The starting design is a 118-residue nanobody modelled against an ArsR/SmtB family metalloregulator, a transcription factor from Oscillibacter sp.

Target sequence: MIEQRQELNRVAGYFKVLSDCSRIRILTLLLNDEYCVNDLAACLGMSKSAVSHQLRILRSECLVKSHRVGKQVFYSISDTYVQETLTAGKKHILRYFGGGSNRNE

Starting binder: EVQLVESGGGLVQPGGSLRLSCAASGYTDGIKIMGWYRQAPGKGREFVAAIISRGTTVYADSVKGRFTISRDNSKNTVYLQMNSLRAEDTAVYYCAAWDRFRDYEEYWGQGTQVTVSS

Structure prediction before any mutation:
């Protein structure tokens, strides 16, 4: 009861962090490869400081992780569950808001 | 598990060139970054270069402009083209890779000797 409620609150926090367009754009790039802050900023048209800020938020919920190679730090999604969650969300949106015959009308 | 196999080392004169290769095999889905480190006798292991599957490269200052890292994603193979070699480049060169799905677990090759001598 109390443990289940605490678990649900953590799950809600996880989805709250996912509910931002800038963070979804970052995560979408990280599904396919690893990126440093400079490359994320360039690809997304964001400042380095804005990307760093979003990465700190994403890291706080264990959505991304990083490692150092030489003098550079690279980011990736934390695990395949993050990948599965984003993929499921995209499939849902395409089903209901895509340009195909499966639209709700 | 991932296995790394290096090749291409040897003896070369100063100013010469060598090309190293490293092939990765096994469960490589989480391997997006591969690279090279080197270790000279009596010294610690030193970063040389790394490349991401999408092509971004990182070089140590000591090799920038002389070494070029590249990769063939279809073969899971990285190459290190070493030009303008100097005596201080003499070392055992190790291929390295990181598995992002296993908390960046490190994989290392056996090493290949590069000797730059007159």
């Amino acid at each position: 009861m109390i443990e289940q409620r605490q678990e649900l609150n953590r799950v809600a926090g996880y989805f709250k962090v996912l509910s931002d367009c800038s963070r979804i754009r970052i995560l979408t790039l990280l599904l396919n490869d690893e990126y440093c802050v400079n490359d994320l900023a360039a690809c997304l048209g964001m400042s380095k400081s804005a990307v760093s800020h979003q990465l700190r938020i994403l890291r706080s919920e264990c959505l991304v992780k990083s490692h150092r190679v030489g003098k550079q730090v690279f980011y990736s999604i934390s695990d395949t569950y993050v990948q599965e969650t984003l993929t499921a969300g995209k499939k849902h949106i395409l089903r209901y808001f895509g340009g195909g015959s499966n639209r709700n009308e | 598990e991932v296995q790394l196999v290096e090749s291409g080392g040897g003896l070369v004169q100063p100013g010469g060139s060598l090309r190293l290769s490293c092939a990765a095999s096994g469960y490589t889905d989480g391997i997006k970054i591969m690279g090279w480190y080197r270790q000279a006798p009596g010294k610690g292991r030193e970063f040389v270069a790394a490349i991401i599957s999408r092509g971004t490269t990182v070089y140590a200052d000591s090799v920038k402009g002389r070494f070029t890292i590249s990769r063939d994603n279809s073969k899971n193979t990285v190459y290190l083209q070493m030009n303008s070699l100097r005596a201080e480049d003499t070392a055992v060169y190790y291929c390295a890779a990181w598995d992002r799905f296993r908390d960046y677990e490190e994989y290392w090759g056996q090493g290949t000797q590069v000797t730059v001598s007159s």

Every structure and outcome here is a computed prediction, untested by experiment. Numbering is sequential along each chain and follows no antibody scheme.

All three binder loops meet the target. In CDR1, I33 rests on target E34, V69 and F74. CDR2 faces the target's acidic D33 and D39, while CDR3 reaches its K65 to H67 strand and the stretch from S76 to T80. From the framework, F47 lies against target V69 and G70, and D61 forms a salt bridge with target K71.

## Mutant 1: F101W

F101W enlarges a CDR3 ring that sits on target I77, D79 and T80. Judged against the starting design, the predicted effect on binding is an improvement, and the edit is carried forward. Tryptophan keeps those partners, probably covering them more fully. Nearby, binder R100 takes over a hydrogen bond to target S76 from binder Y104, which now bonds to the backbone of target K65.

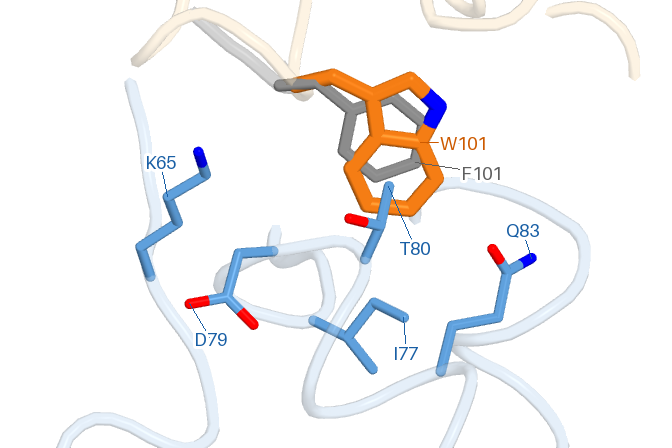
F101W, with the old side chain gray, the new one orange, and target K65, I77, D79, T80 and Q83 blue. In every panel, a dashed line is a polar contact in that particular model; some don't hold up in repeat predictions, and the text doesn't count them.

## Mutant 2: I52F

I52F places a ring in CDR2, where isoleucine leans on target F74. This edit is predicted to strongly disfavor binding and is dropped. The mutant has no reliable placement on the target, so there are no contacts to read. The ring may simply be too bulky.

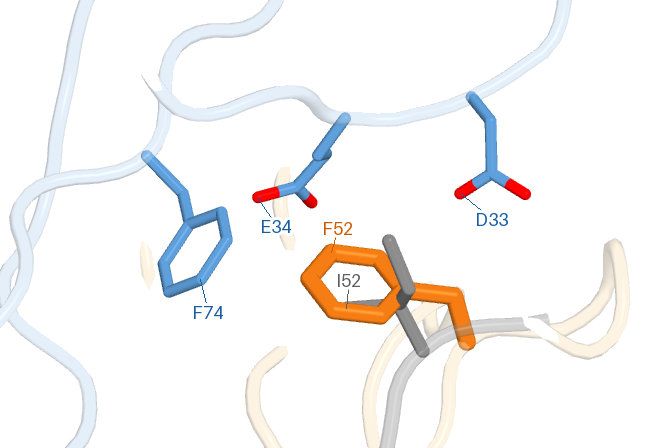
I52F beside target D33, E34 and F74.

## Mutant 3: K32N

K32N shortens and neutralizes a CDR1 lysine lying against target D33 and E34. I'd call it a loser for predicted binding, so lysine stays. Asparagine only grazes target N32, D33 and E34, and binder R100 loses its hydrogen bonds to target L30, L31 and S76, although binder Y104 gains some. A long, positive side chain probably suits this acidic loop better.

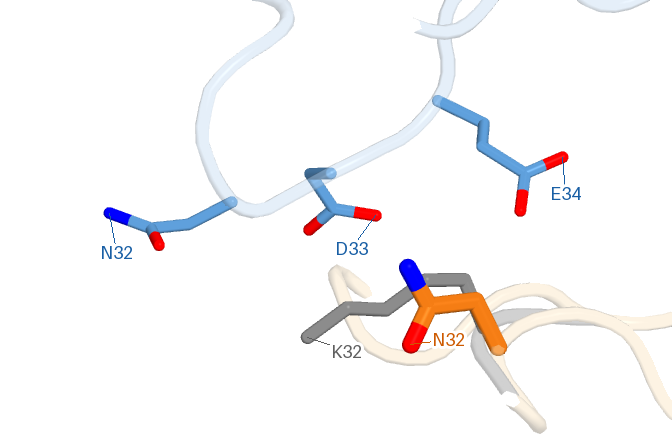
Binder edit K32N with target N32, D33 and E34.

## Mutant 4: I52S

I52S puts a small polar residue in place of the isoleucine touching target F74. Against the best design so far, it is computed to be better, and it joins F101W.

Serine hardly reaches target F74, but binder T56 now settles against that ring. Binder K32 and R100 gain hydrogen bonds to the backbones of target N32 and D33 respectively, while binder R54 loses one to target E34. Read alongside I52F, this suggests that a small residue here lets its neighbors fit more closely.

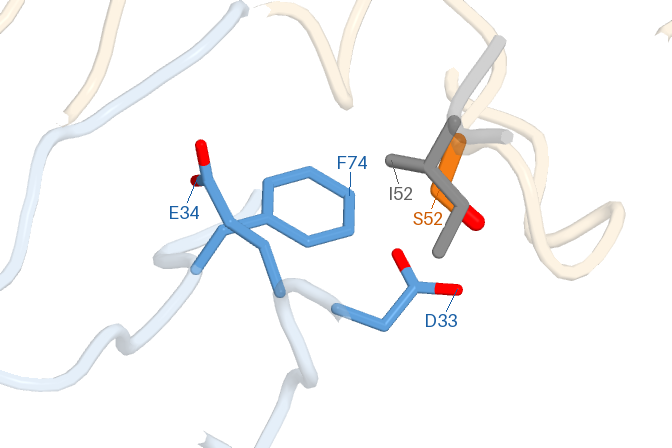
I52S near target D33, E34 and F74.

## Mutant 5: T56I

T56I removes the hydroxyl from a CDR2 residue that hydrogen-bonds to target D39 and touches F74. The mutant's predicted affinity is lower than that of the best design so far, and it is set aside. Isoleucine keeps only the contact with target F74, so the missing hydrogen bond is the likely cost.

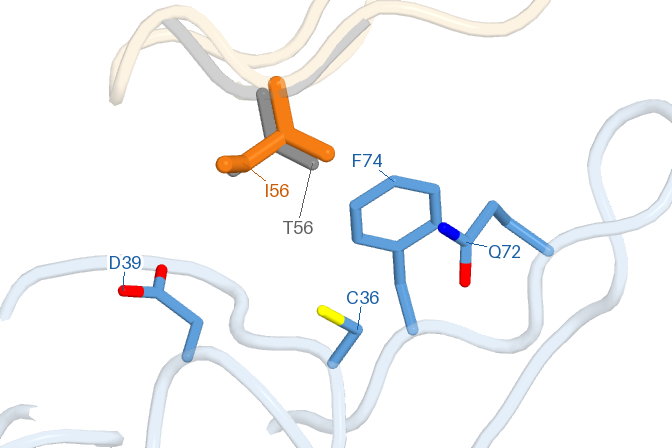
T56I among target C36, D39, Q72 and F74.

## Mutant 6: K32Y

K32Y replaces the lysine that now bonds to the backbone of target N32 and lies along D33 and E34. The mutant shows greatly reduced binding in the prediction and is discarded. Tyrosine touches all three residues but lacks the bond and the charge, and binder R100 loses its bonds to target D33 and S76. As with K32N, losing lysine seems to unsettle CDR3 too.

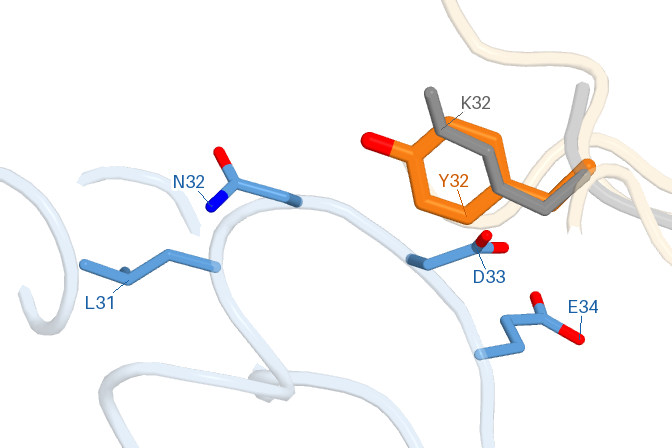
K32Y against target L31, N32, D33 and E34.

## Mutant 7: R100Q

R100Q alters a CDR3 arginine that hydrogen-bonds to target S76 and the backbones of L30, L31 and D33. The expected effect on binding is a large reduction, so arginine remains. Glutamine makes none of these bonds, though it still touches target S76 and its backbone still bonds to target K65. Binder K32 also loses its bond to target N32. Plausibly, the shorter side chain leaves a polar group without partners.

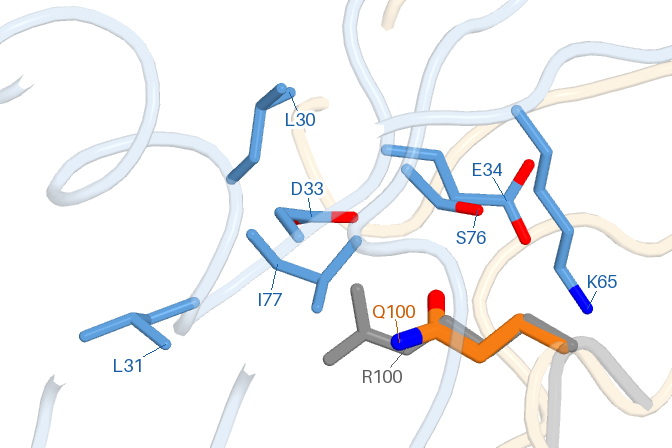
R100Q with target L30, L31, D33, E34, K65, S76 and I77.

## Mutant 8: R54I

R54I makes a CDR2 position hydrophobic where, in the best design so far, arginine rests on target D33 and Y35. The edit is predicted to favor binding and is kept with F101W and I52S. Isoleucine holds both contacts and adds target D39, although binder R100 loses its bond to target D33. Despite the nearby acids, compact packing beside target Y35 seems more useful here than a positive charge.

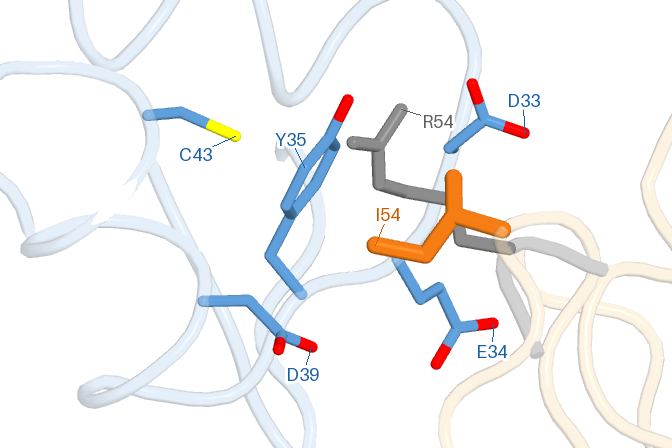
R54I beside target D33, E34, Y35, D39 and C43.

## Mutant 9: T56R

T56R introduces a positive charge where threonine hydrogen-bonds to target D39 and nestles against both D39 and F74. On the prediction, I'd call this a loss for binding, and threonine stays. Arginine does form a salt bridge with target D39, and it touches C36 and F74. That pairing apparently cannot replace the fit of a short hydroxyl-bearing residue, perhaps because a long, flexible chain is costly to hold still.

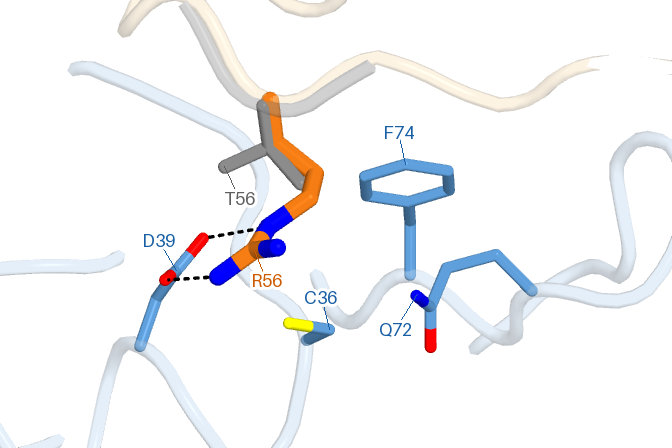
T56R with target C36, D39, Q72 and F74.

## Mutant 10: R100I

R100I swaps the arginine bonded to target L30, L31 and S76 for a branched hydrocarbon. It is computed to be about equivalent to the best design so far and is not adopted.

Isoleucine gives up those bonds, lies against target E34 and S76, and keeps the backbone bond to target K65. Binder Y104 gains hydrogen bonds to target S66 and S76. Arginine's network therefore looks replaceable, with nonpolar packing perhaps compensating in a way glutamine cannot. The comparison is imperfect, because the R100Q mutant lacks R54I.

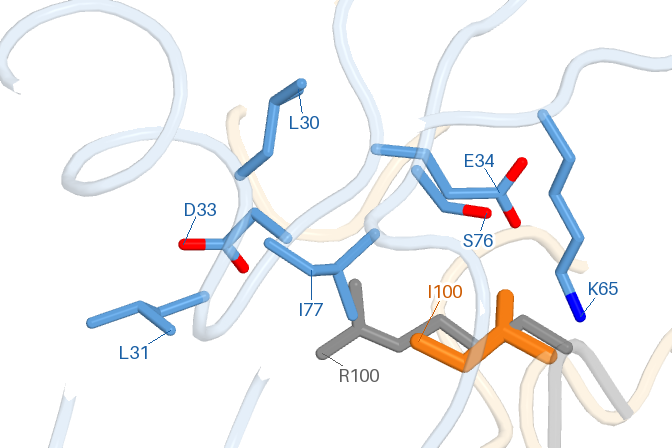
R100I among target L30, L31, D33, E34, K65, S76 and I77.

## Mutant 11: I54F

I54F enlarges the residue sitting on target D33, Y35 and D39. Modelled affinity seems about the same as for the best design so far, which keeps isoleucine. Phenylalanine retains these partners and also reaches target C43. There appears to be room for a ring, but little to gain from one.

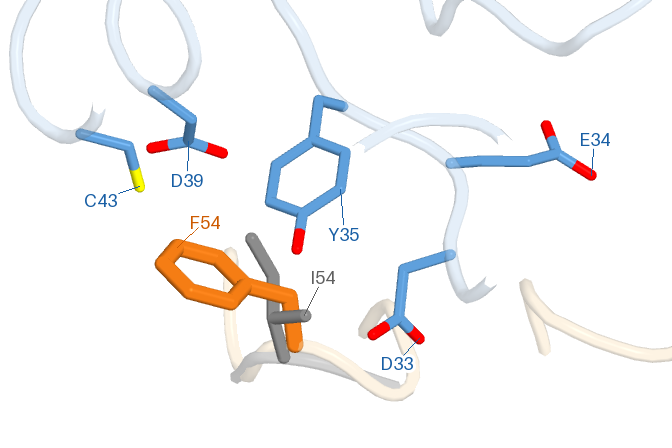
I54F near target D33, E34, Y35, D39 and C43.

## Mutant 12: T56I

T56I, now with binder I54 nearby, replaces the threonine that bonds to target D39 and touches D39 and F74. The mutant shows reduced predicted binding and is dropped. Isoleucine contacts target Y35, D39 and F74 without the hydrogen bond, and binder I54 loses touch with D39. Getting this result in both backgrounds strengthens the case for the hydroxyl.

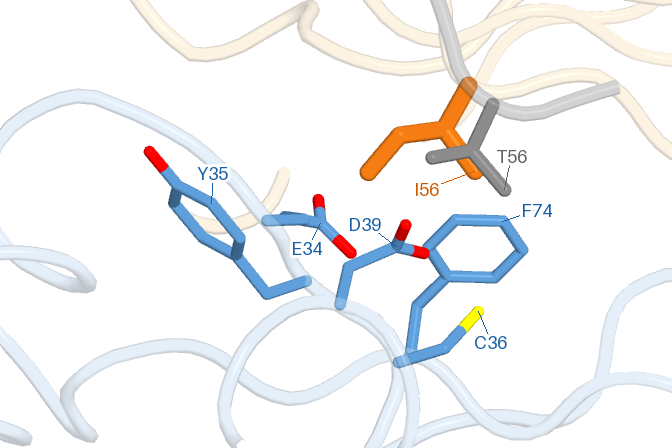
T56I beside target E34, Y35, C36, D39 and F74.

## Mutant 13: D103E

D103E lengthens a CDR3 acid that only brushes target K65. Judged against the best design so far, its predicted effect on binding is neutral, and it is not kept. Glutamate also scarcely meets that lysine and forms no salt bridge, suggesting a peripheral position. Binder R100 and W101 lose packing against target S76 and Q83 respectively, at no evident cost.

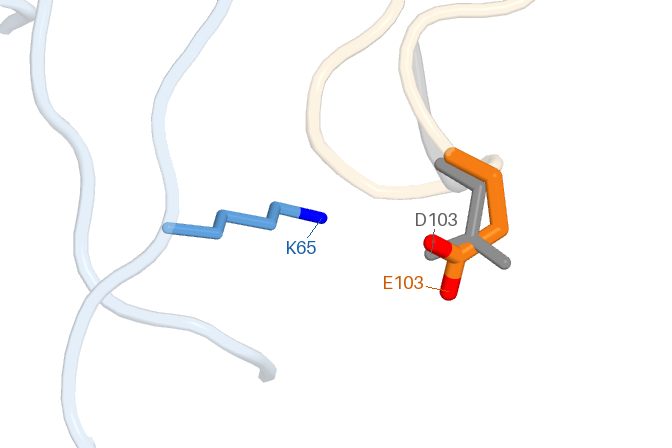
D103E with target K65.

## Mutant 14: V58Y

V58Y puts a large aromatic residue where a CDR2 valine touches target Q72. This is expected to strongly disfavor binding, so valine stays. Tyrosine lies on target Q72 and F74 and hydrogen-bonds to D39, while the CDR2 backbone gains bonds to target D33. However, binder I54 and T56 both lose hold of target D39. The new contacts probably displace a more valuable arrangement.

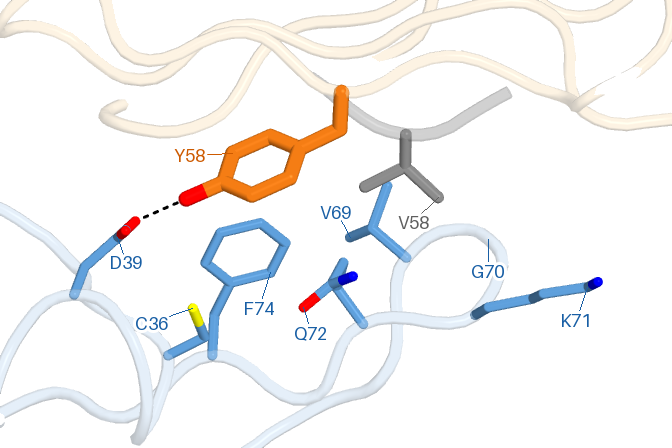
V58Y among target C36, D39, V69, G70, K71, Q72 and F74.

## Mutant 15: A50Q

A50Q extends a CDR2 alanine that just grazes target V69. I'd call it a heavy loser for predicted binding, and it is discarded. No dependable binding pose emerges, so contacts cannot explain the result. One possibility is that alanine occupies a space too tight and nonpolar for glutamine.

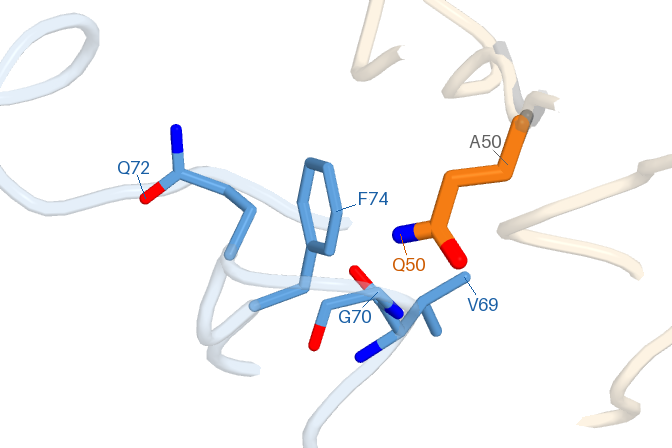
A50Q laid onto the earlier design's pose, with target V69, G70, Q72 and F74.

## Mutant 16: I33D

I33D puts an acid in CDR1, where isoleucine rests on target E34, V69 and F74. It is computed to be far worse than the best design so far and is rejected. The prediction cannot place this mutant with confidence. Aspartate would presumably spoil a hydrophobic contact while bringing negative charge close to target E34.

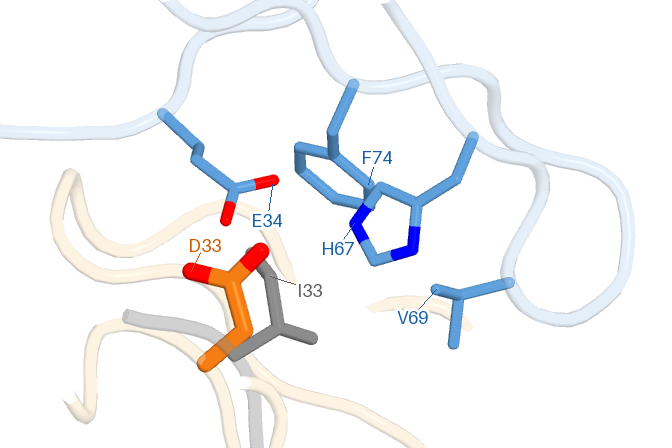
Binder edit I33D laid onto the earlier design's pose, with target E34, H67, V69 and F74.

## The resulting design and the target's preferences

The best design overall is F101W+I52S+R54I. It is predicted to bind far better than the starting design, with a confidently modelled interface.

Final binder: EVQLVESGGGLVQPGGSLRLSCAASGYTDGIKIMGWYRQAPGKGREFVAAISSIGTTVYADSVKGRFTISRDNSKNTVYLQMNSLRAEDTAVYYCAAWDRWRDYEEYWGQGTQVTVSS

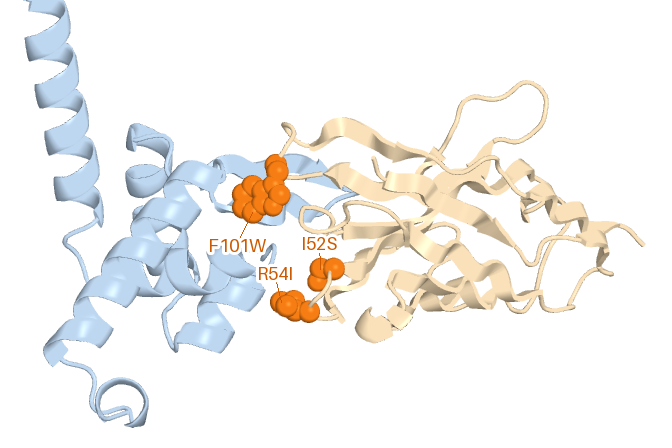
The whole final complex, with the target pale blue, the binder pale orange, and the side chains changed by F101W+I52S+R54I as orange spheres.

The predictions favor hydrophobic cover over target V69 and F74, centered on binder I33, with binder F47 and W98 also on V69. In CDR3, they prefer tryptophan at 101 against target I77, D79, T80 and Q83, while binder Y104 lines target K65 to H67. At binder position 54, isoleucine and phenylalanine suit the surface around target Y35 about equally.

The favored polar contacts are specific: lysine at binder position 32 for the target's N32 to E34 stretch, and threonine at 56 for target D39. Binder position 100 accepts arginine for hydrogen bonding or isoleucine for packing, whereas glutamine fares badly. Binder S53 and D61 pair with target D33 and K71, though no edit tests their importance.

On the binder, the predictions argue against bulk at 50, 52 and 58, an acid at 33, and giving up the lysine at 32 or the hydroxyl at 56. They favor side chains that fit alongside their neighbors, since a new salt bridge or hydrogen bond can cost more than it brings.